The site on this Cu(I)-responsive transcriptional regulator from Alphaproteobacteria poses a mixed chemical problem. Its helices and loops are rich in arginine, with histidine, lysine and nonpolar side chains in between, so a binder must accommodate positive charge and hydrophobic surface side by side.

Target sequence: MNIGTASNASGVSHRMIRHYEKIGLIPSAARRDSGYRDYSDADVHRLRFIANARDLGFPIEEIRTLLGLWSDRDRASSEVKALAESRAADLGRKADALNAMREALMGLAKSCDGNNRPDCPILTHLAS

Starting antibody Fv: VH: QVQLQQSGPRLVRPSQTLSLTCAISGDSISKFDVLWSWIRQSPSRGLEWLGRTYYDLKFNNDYAVSVKSRITVNPDTSRNQFTLQLNSVTPEDTALYYCARIPLQESDDDLEYWGQGTLVTVSS VL: QSALTQPASVSGSPGQSITISCTGTSSNIGYDYGVSWYQQHPDKAPKVLLYDDSKRASGVSSRFSGSKSGNTASLTISGLQAEDQADYHCSSDASSDEEVFGGGTKLTVL

Predicted starting complex, target first:
């Protein structure tokens, strides 16, 4: 299939598909008699795999590792689990940090009476 | 929201080096899948892509063939900016220079942004 | 000389449709390359309207549509409005390491 069809089937842009080929995340596409790139169903599945991994927040280095493990059926399960657990832990730390910021803002808001007084703790804290 | 703020001299003499800076706010220069690009515009040539830098394991560069021998694009992670250096300029390098953030995958949450433009005149 | 050829100008009346062409070669517009379209008002930076031949950028009106056949891309503006008067540029991801632009088209709304 041409790059436009592969793009629509995978949800990956033309520019991103060509970039993944350039950096070796997908193999170089076969060429048609016209000289245009010809992508297979396997290429589309690989593009979807990369897109899904990026949506879960995997950095590109880990996506290279995941693609290698996906191709190696004999060694994949424990290494894939370790990478997924590491990514989940990173996401957990980010969620905890965001929740701590939310709680700090709620605490400042609770200490502000929301009245006409000039001594609002929110403004005092931001001014310090 | 991402903003690109350009700076640099507006007048450069022939044979000298044109140097411009693009400061990034609201995003990181090390973000994967973004092409940090330089484009220029003149009445005689229209828009002309010059080159880019992007991060994949390390910073990489692509340059237009027409300027490849004279151009360098330098990322600076500590200042979150990237620079254009164009050596040995001539009056034909007089143009309005833009930096741009070109995402490989555009979405509602990952947009293309352009700097404000810097008019550079090359004149003796 | 631009790598991509656009007409220098086009014009249309309010409410009508117009089409701007962008012609290149198999090495810069053909099947392998995504075409983008930009709108540029005077004294402003270009703003992306379309990418990947036909996909609208966020916030862009459905009056803007794009297509590509062979080595020619087309931008169509339907329901033409006075604010559409601007310069329009096409671009392509020509070869794996470069981008190229068309010469630009001035749209006048009469």
């Amino acid at each position: 299939m041409n790059i436009g069809t592969a793009s629509n089937a995978s949800g990956v842009s033309h520019r991103m598909i060509r970039h993944y080929e350039k950096i070796g995340l997908i193999p170089s596409a076969a060429r048609r008699d016209s000289g245009y790139r010809d992508y297979s169903d396997a290429d589309v599945h690989r593009l979807r795999f990369i897109a899904n991994a990026r949506d879960l927040g995997f950095p590109i280095e880990e996506i290279r590792t995941l693609l290698g493990l996906w191709s190696d059926r004999d060694r994949a399960s424990s290494e894939v689990k370790a990478l997924a657990e590491s990514r989940a832990a990173d996401l957990g730390r980010k969620a905890d940090a965001l929740n701590a910021m939310r709680e700090a803002l709620m605490g400042l808001a609770k200490s502000c009476d929301g009245n006409n007084r000039p001594d609002c703790p929110i403004l005092t804290h931001l001014a310090s | 929201q991402v903003q690109l703020q350009q700076s640099g001299p507006r007048l450069v003499r022939p044979s000298q080096t044109l140097s411009l800076t693009c400061a990034i706010s609201g995003d990181s220069i090390s973000k994967f899948d973004v092409l940090w690009s330089w484009i220029r515009q003149s009445p005689s040539r229209g828009l002309e892509w010059l080159g880019r830098t992007y991060y994949d394991l390390k910073f990489n560069n692509d340059y237009a063939v027409s300027v490849k021998s004279r151009i360098t694009v330098n990322p600076d992670t500590s200042r979150n900016q990237f620079t254009l250096q164009l050596n040995s300029v001539t009056p034909e390098d007089t143009a309005l220079y833009y930096c741009a953030r070109i995402p490989l995958q555009e979405s509602d949450d990952d947009l293309e942004y352009w700097g404000q433009g810097t008019l550079v005149t090359v004149s003796s | 000389q631009s790598a991509l050829t656009q007409p220098a100008s086009v014009s249309g009346s309010p409410g009508q449709s117009i089409t701007i062409s962008c012609t290149g070669t198999s090495s810069n517009i053909g099947y392998d390359y995504g075409v983008s379209w930009y709108q540029q008002h005077p004294d402003k930076a270009p703003k992306v309207l379309l990418y990947d031949d036909s996909k609208r950028a966020s916030g862009v009106s459905s009056r803007f549509s794009g297509s590509k056949s062979g080595n020619t891309a087309s931008l169509t503006i339907s329901g033409l409005q006075a604010e559409d008067q601007a310069d329009y540029h096409c671009s392509s991801d020509a070869s794996s390491d470069e981008e190229v632009f068309g010469g630009g088209t001035k749209l006048t709304v009469l």

Binder residues carry the prefix H: or L: for the heavy or light chain, and target residues carry none. Numbering is sequential along each chain and follows no antibody scheme. All structures and binding outcomes here are computed predictions, not measurements.

## Round 1: CDR-L1

L:Asp32→Gly/L:Gly34→Pro is expected to leave the complex about as strong as that of the starting design. Glycine gives up salt bridges to Arg31 and Arg37 and a hydrogen bond to the Arg37 backbone. Proline settles against His14 and L:Ser27 against Tyr36, which may compensate. Neither mutation is kept.

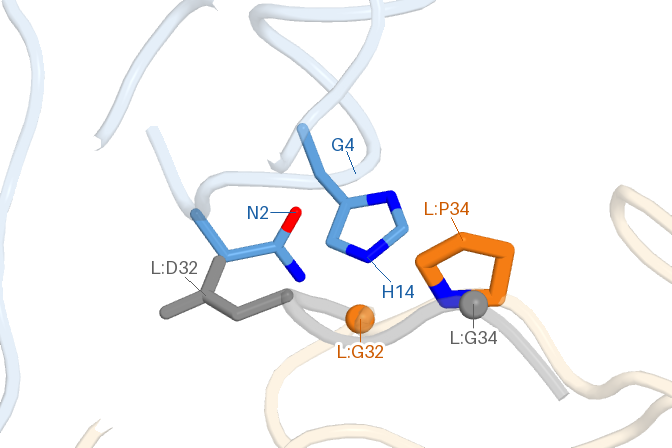
L:Asp32→Gly/L:Gly34→Pro near Asn2, Gly4 and His14, with the old binder laid onto the new pose, old side chains gray, new ones orange and target residues blue. Each close-up shows one of several predicted models, with close polar atoms joined by dashes; a bond that most other predictions lack is treated as absent in the text.

## Round 2: CDR-H3 and CDR-L1

With H:Gln105→Met/L:Asp32→Asn, modelled binding drops, and the variant cannot be placed reliably. In the current lead, H:Gln105 hydrogen-bonds to the backbone of Gly11 and Ser13, which a methionine side chain cannot do. Asparagine removes a charge, but round 1 tolerates that loss, making the glutamine replacement the likelier cause.

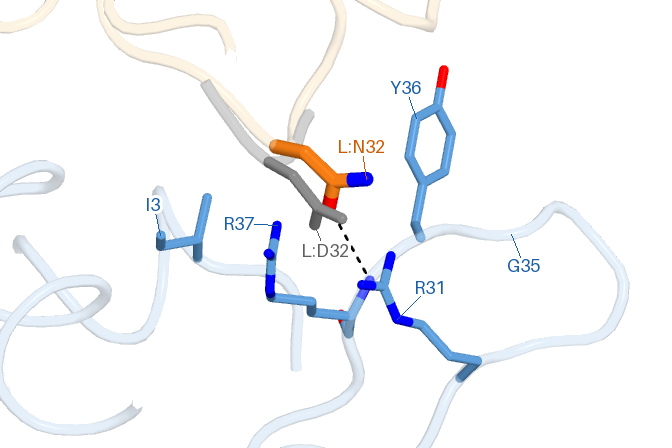
L:Asp32→Asn with target Arg31, Tyr36 and Arg37.

## Round 3: CDR-L1 and CDR-L3

The binder is modified through L:Gly30→Ser/L:Asp97→Glu, and its predicted affinity holds steady. Serine rests against Tyr36 as L:Ser26 loses contact with that ring. Glutamate preserves the salt bridge to Lys22, whose flexible side chain appears to accept either length of acid. The current lead stands.

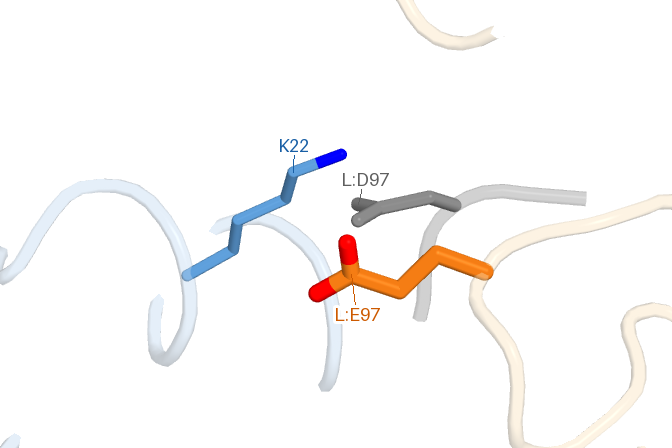
L:Asp97→Glu with target Lys22.

## Round 4: CDR-H3

The H:Pro103→Leu/H:Leu104→Asp/H:Gln105→Trp variant, set against the current lead, is predicted to be a far weaker binder. No dependable pose emerges. H:Leu104 ordinarily lies against Arg15, Met16 and His19, so aspartate may bury a charge where nonpolar packing is needed. Tryptophan is also unlikely to reproduce glutamine's hydrogen bonds.

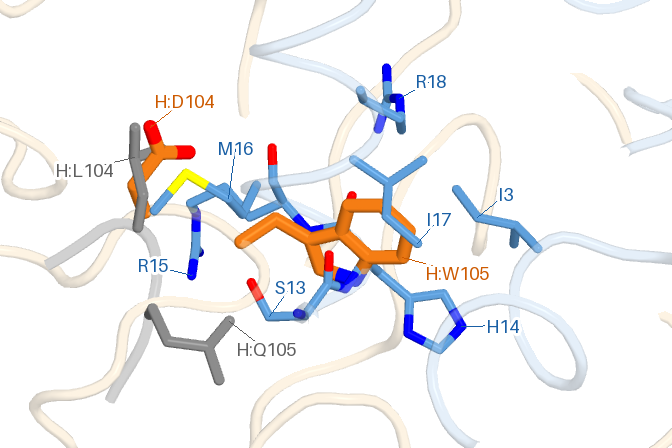
H:Leu104→Asp/H:Gln105→Trp laid onto the earlier pose, near Ser13, Arg15 and Met16.

## Round 5: CDR-H2 and CDR-L1

H:Asp56→Glu/H:Leu57→Val/L:Asp32→Leu is expected to weaken the complex greatly. In the current lead, H:Asp56 pairs with Arg64, H:Leu57 touches Glu61, and L:Asp32 engages two arginines. The new geometry is uncertain. A bulky nonpolar group may suit those arginines less than glycine does, but the heavy-chain mutations could equally be responsible.

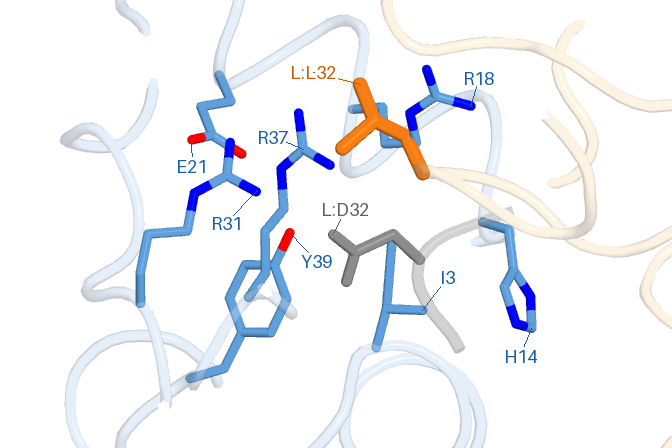
L:Asp32→Leu laid onto the earlier pose, near Arg18, Arg31 and Arg37.

## Round 6: CDR-H3

With H:Leu104→Lys/H:Gln105→Leu, computed binding drops sharply. The model settles on no clear pose, but the original contacts suggest two penalties. Lysine would bring positive charge next to Arg15, and leucine has no side-chain amide to offer the backbone of Gly11 and Ser13.

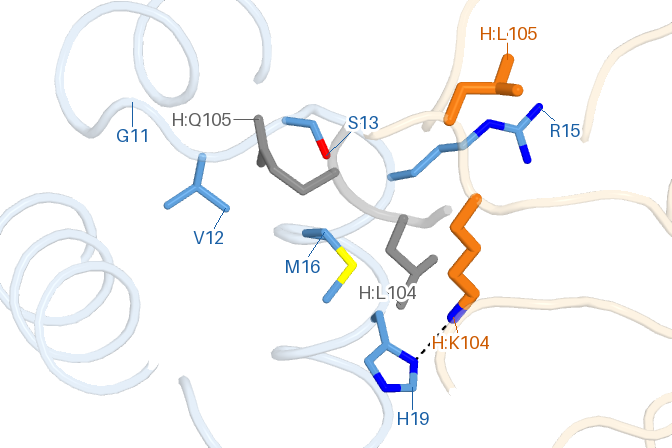
H:Leu104→Lys/H:Gln105→Leu with target Gly11, Ser13, Arg15, Met16 and His19.

## Round 7: CDR-H1 and CDR-L3

The binder acquires H:Asp33→Ile/L:Asp93→Tyr, and its predicted affinity stays about level. Salt bridges to Arg54 and Arg15, respectively, disappear. Isoleucine, however, lies against Met16 and His19, while tyrosine retains the packing against Arg15 and the main-chain hydrogen bond to Arg18. These contacts may cover for the lost charges, but the pair is not adopted.

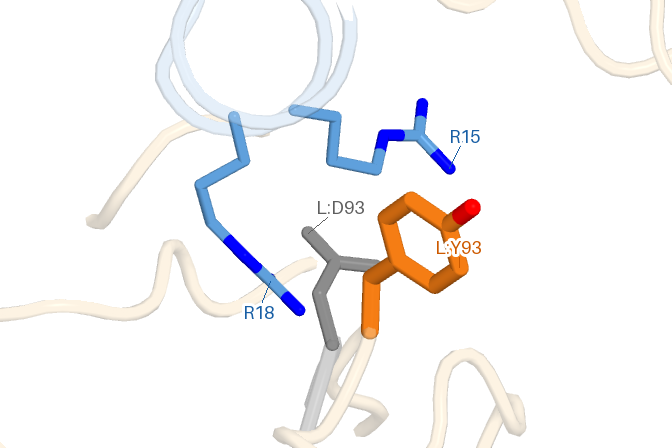
L:Asp93→Tyr with target Arg15 and Arg18.

## Round 8: CDR-H3

The H:Leu104→Ile/H:Gln105→Phe variant is modelled as a much weaker binder than the current lead, and its placement is unresolved. Isoleucine remains nonpolar but branches closer to the backbone, which may spoil the fit against Met16 and His19. Phenylalanine replaces a hydrogen-bonding amide with a bulky ring, so either mutation could explain the loss.

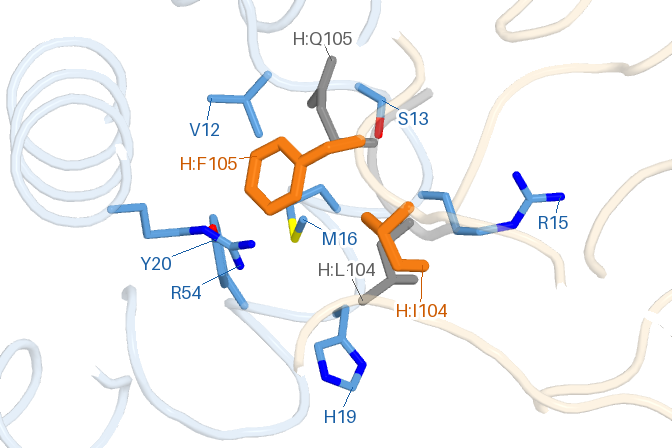
H:Leu104→Ile/H:Gln105→Phe laid onto the earlier pose, near Ser13, Arg15, Met16 and His19.

## Round 9: CDR-H3 and CDR-L3

H:Ile102→Ser/L:Glu99→Leu is expected to weaken the complex. In the current lead, H:Ile102 only grazes Arg15, whereas L:Glu99 forms a salt bridge with it. Loss of that charge pair is a plausible cause, although the variant has no trustworthy pose and neither mutation is tested alone.

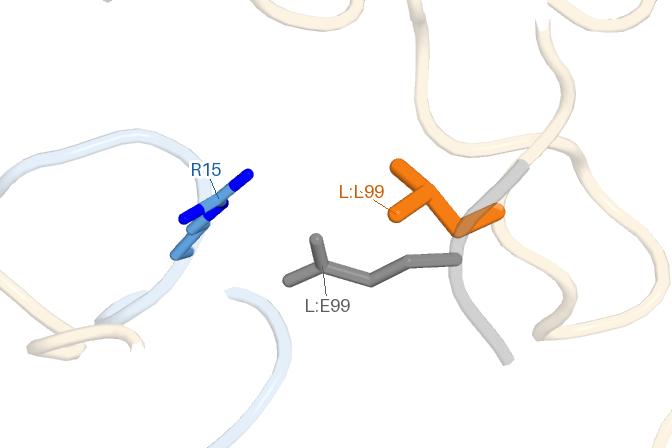
L:Glu99→Leu with target Arg15.

## Round 10: CDR-L1

With L:Gly30→Phe/L:Asp32→Glu, modelled binding holds steady. Glutamate reproduces aspartate's contacts, including the salt bridges to Arg31 and Arg37, and phenylalanine finds no lasting partner on the target. New hydrogen bonds from L:Tyr33 to Arg18 and from the L:Ser96 backbone to Lys22 bring no evident net gain, and the current lead remains.

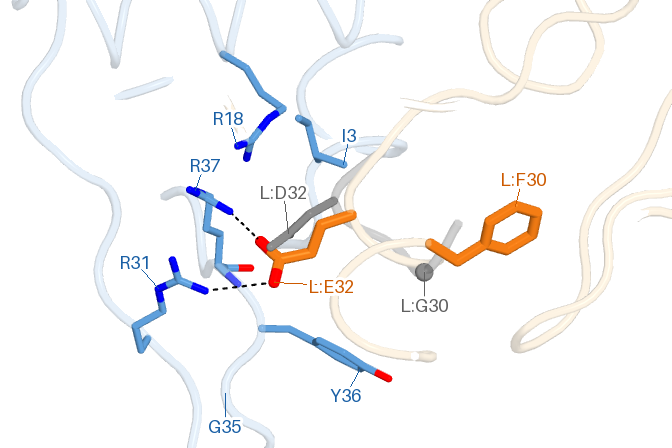
L:Gly30→Phe/L:Asp32→Glu with target Arg31, Tyr36 and Arg37.

## Round 11: CDR-H2, CDR-H3 and CDR-L2

The binder is altered by H:Leu57→Phe/H:Leu104→Tyr/L:Asp52→Asn, and its predicted affinity falls steeply. The new contacts cannot be assigned with confidence. Aromatic rings may crowd the places where the leucines fit, by Glu61 and by Arg15, Met16 and His19. Asparagine may also disturb the hydrogen bonds between L:Asp52 and His14.

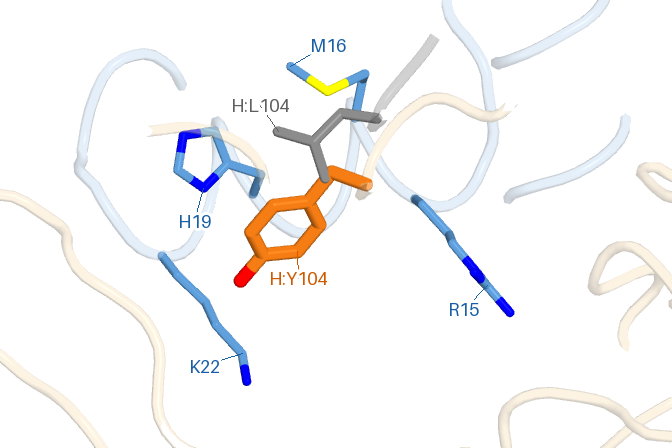
H:Leu104→Tyr with target Arg15, Met16, His19 and Lys22.

## Round 12: CDR-H2

The H:Tyr55→His/H:Asp56→Ser variant is predicted to bind about as well as the current lead. Histidine loses tyrosine's marginal contact with Glu61, and serine gives up the Arg64 salt bridge and most of the packing against Ile23. That bridge therefore appears dispensable. The starting design remains the current lead.

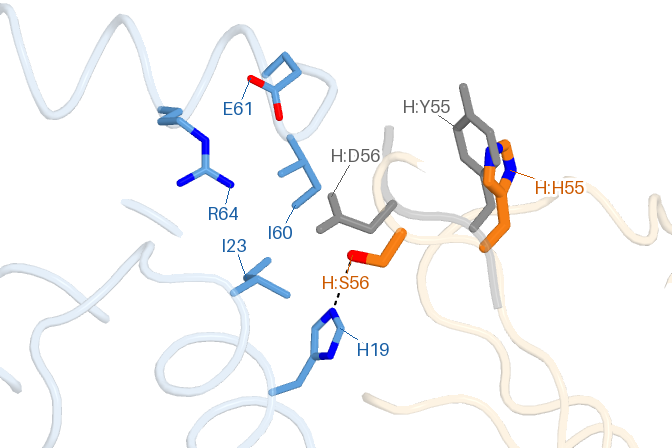
H:Tyr55→His/H:Asp56→Ser with target His19, Ile23, Glu61 and Arg64.

## Round 13: CDR-H3 and CDR-L1

H:Asp108→Glu/L:Tyr31→Asp is expected to strengthen the complex, and the variant becomes the current lead. The contacts do not explain the gain: L:Asp31 touches Asn2 and Tyr36 just as tyrosine does, and neither H:Asp108 nor H:Glu108 engages the target steadily. An extra negative charge near a basic surface may help at longer range.

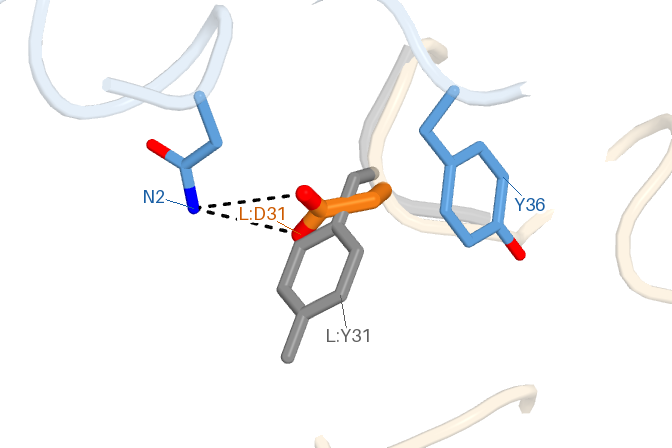
L:Tyr31→Asp with target Asn2 and Tyr36.

## Round 14: CDR-H3 and CDR-L2

With H:Glu106→Pro/L:Asp53→Ser, computed binding rises, and both mutations pass into the current lead. Contacts offer little explanation. Proline brushes Ser13, where glutamate has no steady contact, and serine loses a faint touch on His14. H:Gln105 even loses a hydrogen bond to Ser13, and H:Asp56 nears the like-charged Glu61. Proline may stiffen CDR-H3 in a useful shape, but its effect is not isolated.

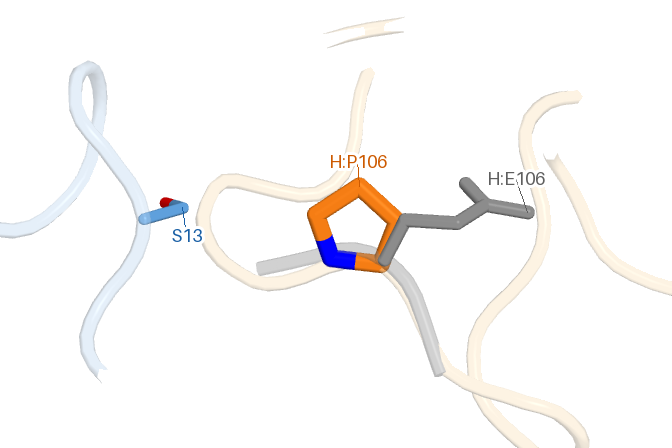
H:Glu106→Pro with target Ser13.

## Round 15: CDR-H1, CDR-H3 and CDR-L2

The binder is modified through H:Lys31→Asn/H:Ile102→Asp/L:Ser53→Asp, and its predicted affinity rises. All three are kept, restoring the original L:Asp53. Where H:Ile102 simply rests against Arg15, aspartate forms a salt bridge, a plausible source of the gain. The other two positions make no steady contact, though both mutations shift the binder toward negative charge and may contribute. Elsewhere, H:Phe32 and H:Asp33 gain packing against Met16, while L:Asp32 loses its Arg31 bridge and H:Arg52 approaches the like-charged Arg15.

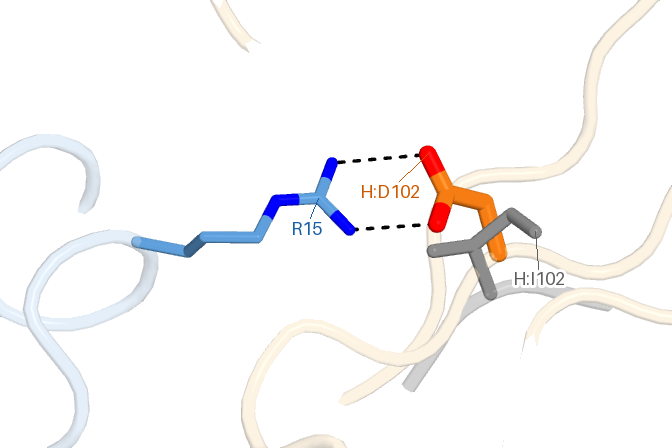
H:Ile102→Asp with target Arg15.

## The resulting design

The round 15 variant is the best overall and is predicted to bind far better than the starting design, with moderate confidence in its modelled interface. Its net mutations are H:Lys31→Asn/H:Ile102→Asp/H:Glu106→Pro/H:Asp108→Glu/L:Tyr31→Asp.

Final sequence: VH: QVQLQQSGPRLVRPSQTLSLTCAISGDSISNFDVLWSWIRQSPSRGLEWLGRTYYDLKFNNDYAVSVKSRITVNPDTSRNQFTLQLNSVTPEDTALYYCARDPLQPSEDDLEYWGQGTLVTVSS VL: QSALTQPASVSGSPGQSITISCTGTSSNIGDDYGVSWYQQHPDKAPKVLLYDDSKRASGVSSRFSGSKSGNTASLTISGLQAEDQADYHCSSDASSDEEVFGGGTKLTVL

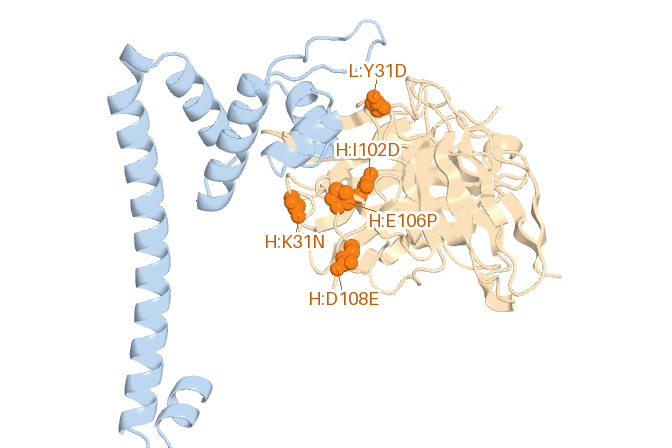
The whole final complex, with the target pale blue, the binder pale orange and side chains that differ from the start as orange spheres.

## What the target asks of a binder

The predictions favor a closely fitted CDR-H3 surrounded by acidic side chains. H:Leu104 supplies nonpolar packing against Arg15, Met16 and His19, and H:Gln105 offers an amide to Ser13. H:Asp102 and L:Asp93 pair with Arg15, and L:Glu99 seems worth retaining, although its initial bridge is absent from the final model. Further out, H:Phe32 covers the hydrophobic patch of Met16, Tyr20, Ile23 and Ile60, and L:Asp52 hydrogen-bonds to His14.

Added negative charge accompanies two of the three predicted gains, but the other removes two acids while introducing H:Pro106, so placement and loop shape probably matter too. Glutamate can stand in for L:Asp32 or L:Asp97, and the salt bridges of H:Asp33, H:Asp56, L:Asp32 and L:Asp93 are each lost in some variant without an evident net cost.

The predictions argue most consistently against replacing H:Leu104 or H:Gln105. Every variant that does so fares worse, although always alongside other mutations. The favored course is to keep this leucine and glutamine, and to avoid charge, aromatic bulk or loss of the amide at these two positions.